# Substitutions in a minibinder against a bacterial peroxiredoxin

The starting design was a helical minibinder of 65 residues, modelled against a bacterial thioredoxin-dependent peroxiredoxin.

Target sequence: MMRVMKLFSAILPGLFSSCSAEQVFVHEPAPVISAVNQEGETVNFADVYAKGPTVVFFYPKANTPGCTAQACSLRDAFADLTKDKVQVLGVSMDTVAAQKKFKTQRQLPYDLIADTEGKVMEAFKVGKAMGGLLPMAQRQCFLIMEGHIVWHDDSASTARQAEDVKKVLAALKEKNPNE

Starting design: MDELIRERLRHPRPMTPEDAEAIARIIMRHYARTGEISPEAYELVARLSPEERAALYEAILRLHQ

Computed backbone of the complex, before any changes:
């Protein structure tokens, strides 16, 4: 005889939240950290967050096929993202010179962070690729809104990265339809 | 587990580009099948020189992408 107290499942909005869906949408303070970009200039992440919704995407190594596809996906959508004041930061353990070469060769319109010591990775709790065999970031993506991580993908897309980000932004807009 | 990695652990020698490619294919095949990196692969990487390690990482990245 099952107790009807399982009508606490009457929290039906929570019932349609699958465990994976709940794990994807979060609300945690975003890391407040500074790091250098492809020009050797200091980027204060809090200042970037203040400009609007912020996509921070991590990739193993600049100018490799998957990382290029991911970065170019966001580049190709950048005009649409900018209409909503969306900021984009790419992060990897590549040097300043390697990040500048990547940005220039692929005409990326956003900053690439040279996280050579892995401090940005540590702040975002991003692990190293292939079980730590490679000293390179796992491919992950974060959306920050109002200083908080609101979405996190620990197995981020490559060519579809911008599509995924746009879907998340649309979903959040429906929940909070501000003009 | 491929015997090539175990043999190189028993008999260390300089790694040529062909060696790096062969070892990378073994690691990637195992990873694709199991989702894991073998203890022997971690040990091999730890013993490599910086130059040999870089060559292996480049080979792995070519295969992983």
């Amino acid at each position: 005889m099952m107790r009807v107290m399982k009508l606490f499942s009457a929290i039906l909005p929570g019932l349609f939240s699958s465990c994976s869906a709940e794990q994807v949408f979060v609300h945690e303070p975003a890391p407040v950290i500074s790091a250098v970009n492809q020009e050797g200039e200091t980027v204060n992440f809090a200042d970037v967050y203040a400009k609007g919704p912020t996509v921070v995407f991590f990739y193993p190594k600049a100018n490799t096929p998957g990382c290029t596809a991911q970065a170019c996906s966001l580049r190709d959508a950048f005009a649409d993202l900018t209409k909503d004041k969306v900021q984009v930061l790419g992060v990897s353990m590549d040097t300043v010179a390697a990040q500048k070469k990547f940005k220039t060769q692929r005409q990326l319109p956003y900053d690439l962070i040279a996280d050579t010591e892995g401090k940005v990775m540590e702040a975002f709790k991003v692990g190293k690729a292939m079980g730590g065999l490679l000293p390179m970031a796992q491919r992950q993506c974060f959306l920050i809104m109002e200083g908080h991580i609101v979405w996190h993908d620990d197995s981020a897309s490559t060519a579809r990265q911008a599509e995924d980000v746009k879907k998340v932004l649309a979903a959040l807009k429906e929940k909070n339809p501000n003009e | 587990m491929d015997e090539l990695i175990r043999e190189r652990l028993r008999h260390p020698r300089p790694m040529t580009p062909e060696d790096a490619e062969a070892i990378a294919r073994i690691i990637m095949r195992h990873y694709a099948r199991t989702g894991e990196i073998s203890p022997e692969a971690y040990e091999l990487v730890a013993r490599l020189s910086p130059e040999e390690r870089a060559a292996l990482y480049e080979a792995i990245l070519r295969l992983h992408q």

The binder sat around a largely hydrophobic target loop. Its Met28, Tyr31 and Ile37 met target Met130, while Ile37, Tyr42 and Val45 surrounded target Leu133. From the binder's fourth helix, Tyr57 and Ile60 touched target Leu134, and Leu61 reached target Lys61 and Met136. All structures here were predicted, and every verdict on binding came from scoring their interfaces rather than from measurement.

## 1. D2E/H64Y

D2E/H64Y was predicted to be beneficial relative to the start. Binder position 2, in the first helix, had no lasting target contact as either Asp or Glu. In the binder's C-terminal loop, His64 had also been unengaged, but Tyr64 lay against target Pro60 and Met130. An aromatic ring suits those nonpolar side chains, making Tyr64 the likelier contributor, though the pair was not separated. Both substitutions were carried forward.

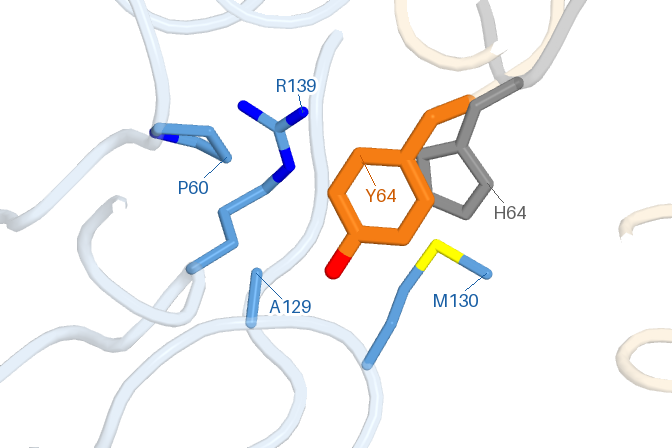
H64Y near target Pro60, Ala129, Met130 and Arg139, with the old side chain gray, the new one orange and target residues blue. In every panel, a dashed line is a polar contact in that particular model; a bond that most other predictions lack is treated as absent in the text.

## 2. Y42T/V45Y

Computed binding went down sharply with Y42T/V45Y, compared with the best design so far. Both original residues, in the binder's third helix, had touched target Leu133, and Tyr42 had also hydrogen-bonded to the backbone of target Gly131. The variant could not be placed reliably. Thr may have been too short and Tyr too bulky to fit around Leu133, but either could have been responsible.

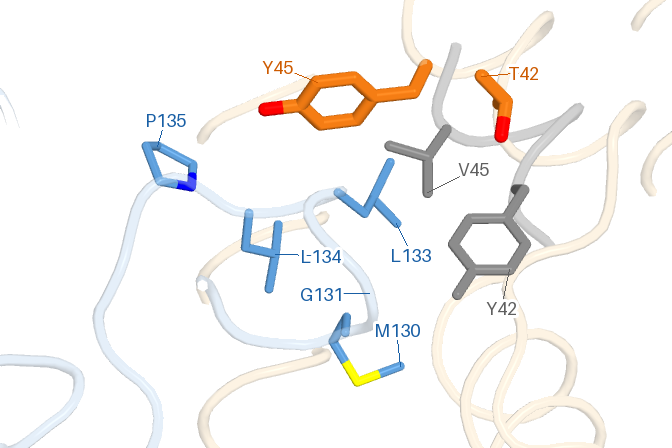
Y42T/V45Y beside target Met130, Gly131, Leu133, Leu134 and Pro135.

## 3. L61D/Y64H

L61D/Y64H was predicted to be strongly deleterious, and no trustworthy binding mode emerged. Binder Leu61 had rested against target Lys61 and Met136. Asp offered a short, charged side chain in place of that hydrocarbon surface, while His64 reversed the substitution that had reached target Pro60 and Met130. The nearby lysine's opposite charge was evidently not enough to rescue this combination.

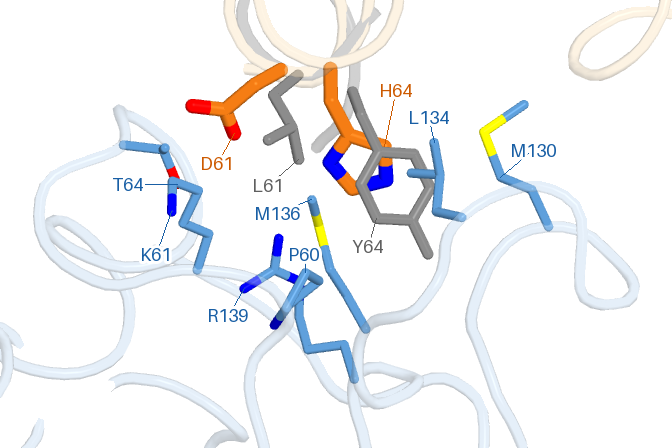
L61D/Y64H laid onto the earlier design's pose, near target Pro60, Lys61, Met130 and Met136.

## 4. L61W/Y64F

The L61W/Y64F design was inferior by the score. Binder Trp61 kept leucine's partners and added target Pro60 and Thr64. However, Phe64 held only target Met130, having lost Pro60, and binder Ile60 lost a contact with Met130. The larger ring's extra reach did not produce a net gain, although this pair could not show which substitution carried the cost.

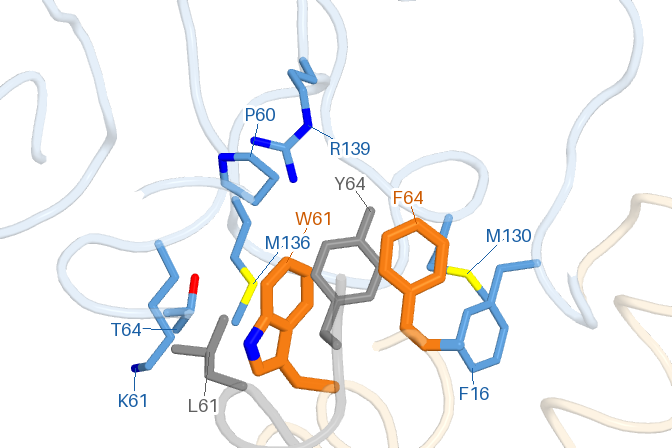
L61W/Y64F among target Pro60, Lys61, Thr64, Met130 and Met136.

## 5. L61K

On its own, L61K was expected to hurt badly. The model no longer settled on a dependable complex. Replacing binder Leu61 with lysine brought a positive charge toward target Lys61 and the nonpolar Met136. Repulsion and the cost of burying a charge were both plausible reasons, and with the Asp variant this suggested a site poorly suited to either charge.

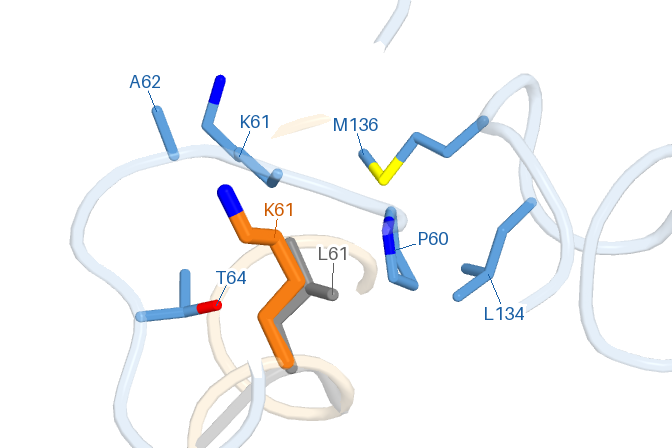
L61K laid onto the earlier design's pose, near target Pro60, Lys61, Thr64 and Met136.

## 6. Y64F

Computed binding went down with Y64F alone. Whereas binder Tyr64 had lain against target Pro60 and Met130, Phe64 only grazed target Arg139. The two side chains differ by a hydroxyl, which may have helped position the ring, although no hydrogen bond was seen for it. This substitution could also account for the decline in design 4.

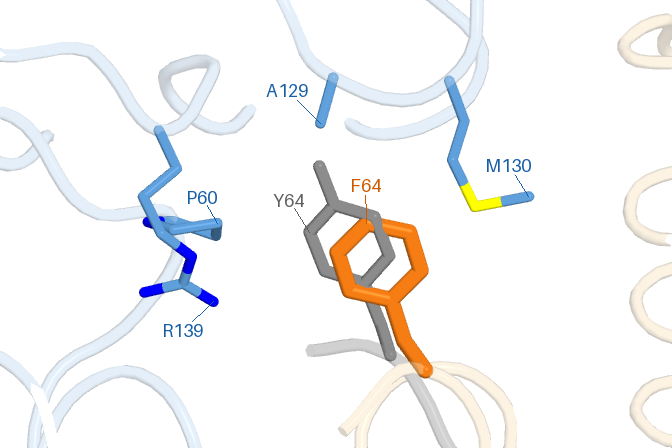
Y64F beside target Pro60, Ala129, Met130 and Arg139.

## 7. Y31L

Y31L was predicted to be neutral. In the binder's second helix, Tyr31 had leaned on target Met130, which the smaller leucine scarcely reached. Other binder residues also covered that methionine, perhaps making this ring dispensable. With no gain from the change, Tyr31 stayed.

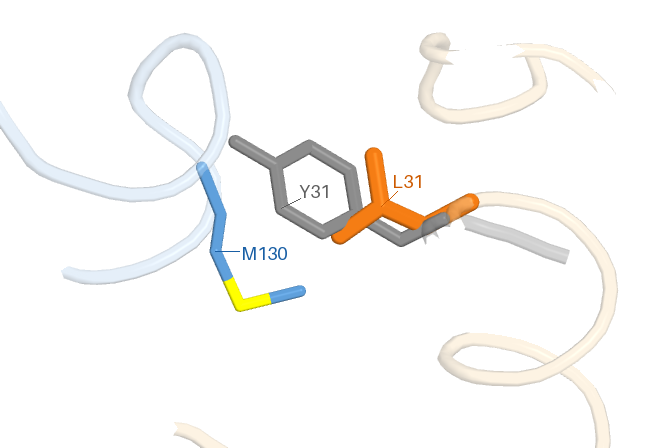
Y31L next to target Met130.

## 8. Y31L/Y42H

Combining the two substitutions in Y31L/Y42H was expected to hurt. Binder Leu31 again only brushed target Met130. His42 still touched target Leu133 but lacked tyrosine's hydrogen bond to the target's Gly131 backbone. Because Y31L alone had been neutral, Y42H was the probable cause, through either the missing bond or a smaller, more polar ring against Leu133.

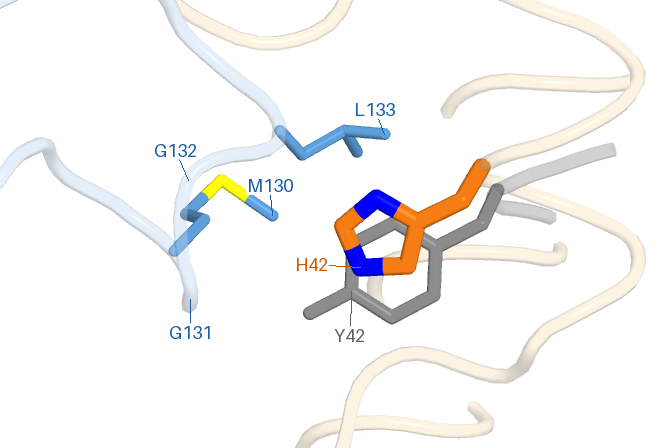
Y42H beside target Met130, Gly131, Gly132 and Leu133.

## 9. L61I

L61I proved inferior by the score. Binder Ile61 touched target Lys61 and Met136 just as leucine had, but the neighbouring binder Ile60 lost its contact with target Met130. Isoleucine is equally hydrophobic but branches closer to the backbone, so the result suggested that shape mattered at this helical position.

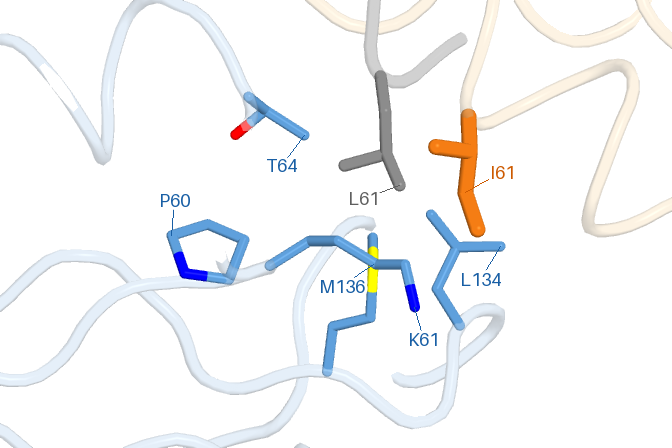
L61I among target Pro60, Lys61, Thr64, Leu134 and Met136.

## 10. V45Y/L61V

With V45Y/L61V, computed binding fell steeply and the binder's placement became uncertain. Tyr45 put a large ring where valine had fitted against target Leu133, while Val61 shortened the side chain facing target Lys61 and Met136. Both designs containing V45Y had fared very poorly, which suggested crowding, but each also carried another substitution at the interface.

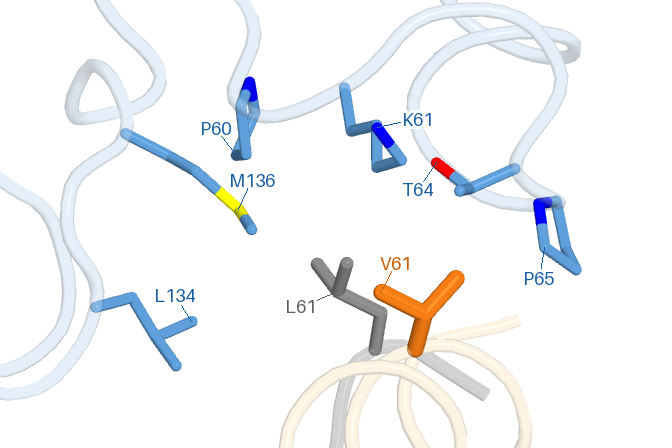
L61V laid onto the earlier design's pose, near target Pro60, Lys61, Thr64 and Met136.

## 11. R62Q

R62Q was expected to help. Arg62, in the binder's fourth helix, had made no persistent target contact, whereas Gln62 settled against Pro65 in a target helix. Binder Leu61 also gained target Thr64. A shorter, uncharged side chain may have let this end of the binder approach more closely. The best design so far now carried D2E/R62Q/H64Y.

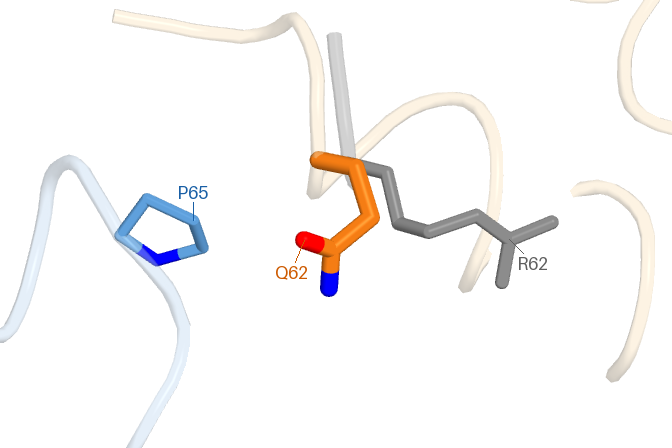
R62Q next to target Pro65.

## 12. L61W/Q62L

The L61W/Q62L design was far inferior by the score. Binder Trp61 added target Pro60 to leucine's contacts, but Leu62 did not hold target Pro65. Binder Tyr64 lost Pro60, and binder Tyr57 lost both target Met136 and a hydrogen bond to the target's Leu133 backbone. The bulky indole may have displaced its neighbours, though its effect could not be separated from the loss of Gln62.

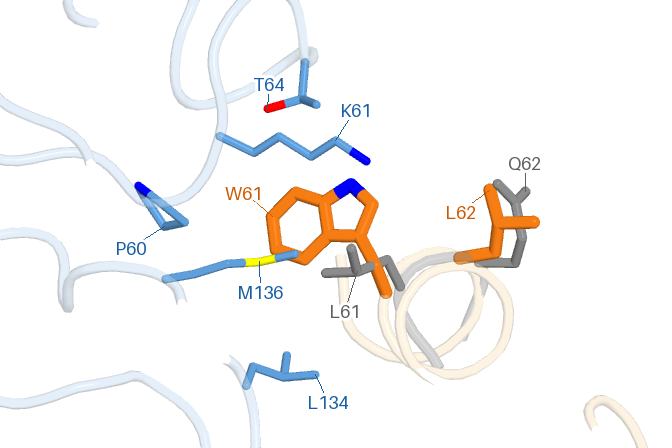
L61W/Q62L with the old binder laid onto the new pose, near target Pro60, Lys61, Thr64 and Met136.

## 13. L61M

For L61M, the prediction was strongly deleterious. Binder Met61 retained target Lys61, Thr64 and Met136, so the losses appeared around it: binder Tyr57, Gln62 and Tyr64 parted from target Met136, Pro65 and Ala129, respectively. A longer, more flexible side chain may have seated the helix differently, reinforcing the inference that leucine's shape mattered.

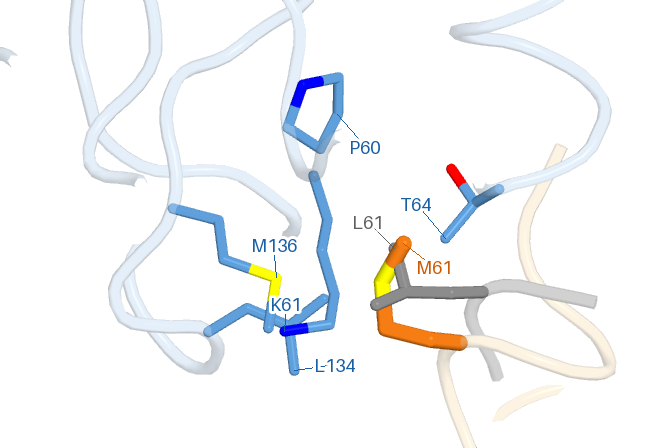
L61M among target Pro60, Lys61, Thr64, Leu134 and Met136.

## 14. Y42D/I60V

Y42D/I60V was expected to hurt severely and yielded no convincing pose. Asp42 replaced the binder ring that had covered target Gly131 and Leu133 with a small, charged group. Val60 trimmed a side chain that had touched target Met130 and Leu134. Both removed nonpolar surface facing the target loop, and their separate costs remained unknown.

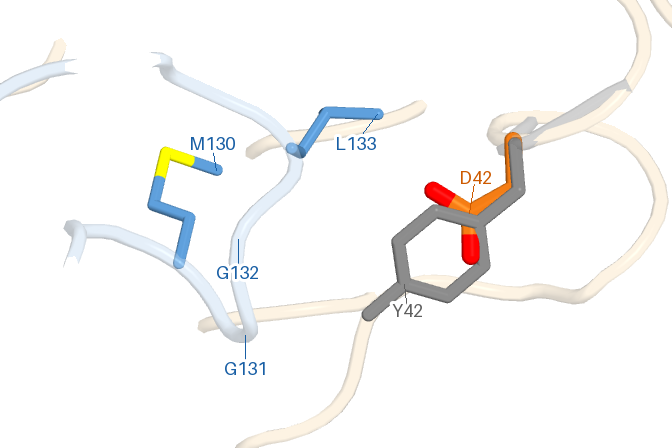
Y42D laid onto the earlier design's pose, near target Met130, Gly131, Gly132 and Leu133.

## 15. I60M

Computed binding dropped a long way with I60M. Binder Met60 kept target Met130 and Leu134 and added Leu133. Meanwhile, binder Tyr57, Leu61 and Gln62 lost target Met136, Thr64 and Pro65, respectively. As at position 61, methionine seemed to hold its own partners while unsettling the rest of the fourth helix.

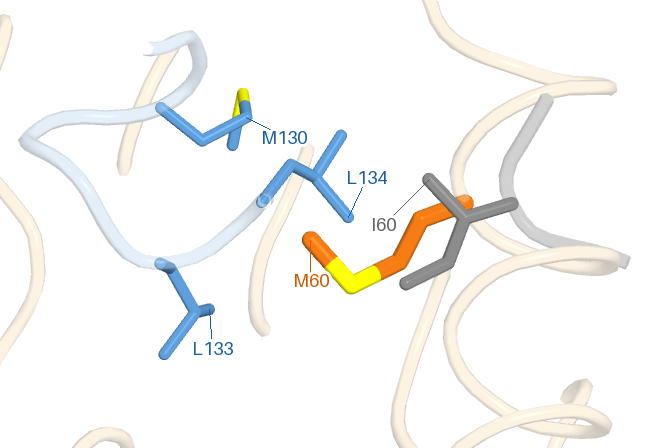
I60M beside target Met130, Leu133 and Leu134.

## 16. Y42F

The predicted effect of Y42F was neutral. Binder Phe42 could not hydrogen-bond to target Gly131, but it stayed on target Leu133 and touched Gly132. Set against the His, Thr and Asp designs, this suggested that a large hydrophobic ring mattered more here than the hydroxyl. Tyr42 was retained.

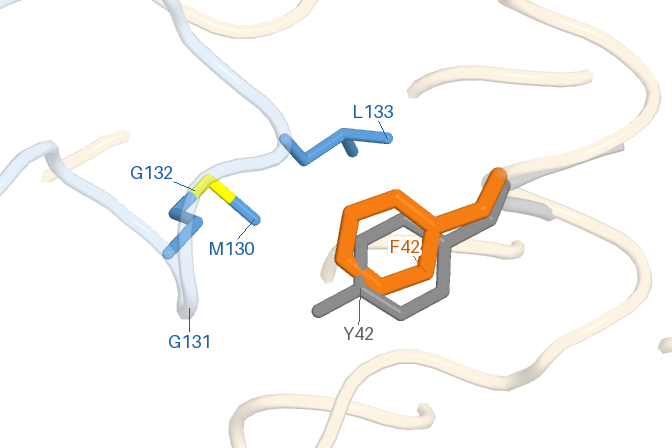
Y42F beside target Met130, Gly131, Gly132 and Leu133.

## 17. I37V

I37V was superior by the score and was kept. In the loop between the binder's second and third helices, Val37 touched target Met130 and Leu133, as isoleucine had. Binder Tyr42 gained a hydrogen bond to the target's Met130 backbone, and binder Gln65 gained one to target Thr158. In exchange, binder Tyr57 lost its bond to the Leu133 backbone and Ile60 lost Met130. Removing one carbon may have let the target loop settle more comfortably, though these mixed changes did not fully explain the gain.

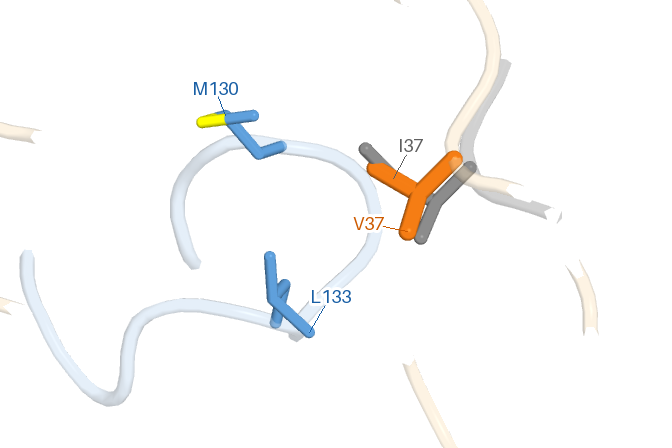
I37V next to target Met130 and Leu133.

## The final design and what this target wants

Design 17 was the best overall, carrying D2E/I37V/R62Q/H64Y. It was far superior to the start by the score, and its interface was predicted with confidence.

Final design: MEELIRERLRHPRPMTPEDAEAIARIIMRHYARTGEVSPEAYELVARLSPEERAALYEAILQLYQ

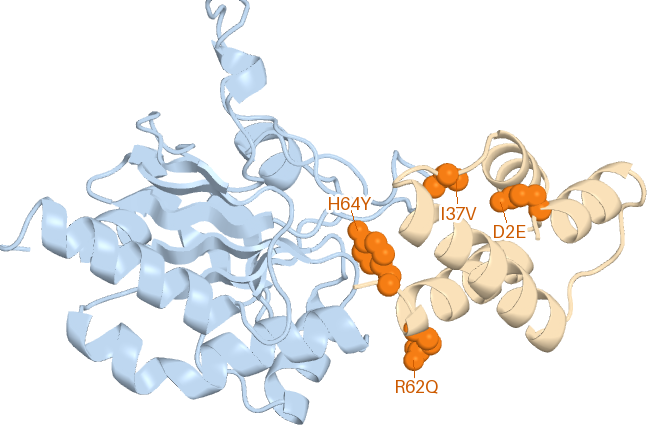
The whole final complex, with the target pale blue, the binder pale orange and side chains that differ from the start as orange spheres.

The predictions favored a close, hydrophobic fit around the target loop from Met130 to Met136. Binder Met28, Tyr31 and Val37 covered target Met130, while Ile27, Val37, Tyr42 and Val45 enclosed target Leu133. Valine was preferred to isoleucine at binder position 37, position 42 accepted Tyr or Phe, and position 31 tolerated Leu.

On the binder's fourth helix, Tyr57 spanned target Leu134 to Met136, and the predictions favored Ile60 against target Leu134 and Leu61 against target Lys61, Thr64 and Met136. No design that replaced Leu61 matched it. Further along, they favored binder Gln62 against target Pro65 and Tyr64, rather than Phe, against target Pro60 and Met130. Binder Gln65 added hydrogen bonds to target Arg139 and Thr158.

The predictions argued most clearly against methionine at binder positions 60 and 61, and against lysine or isoleucine at 61. Small or polar residues at 42, tyrosine at 45, and aspartate, valine or tryptophan at 61 also looked unfavorable, though these were tried only in pairs. A side chain that reached more of the target was often a poor trade when its neighbours lost their contacts.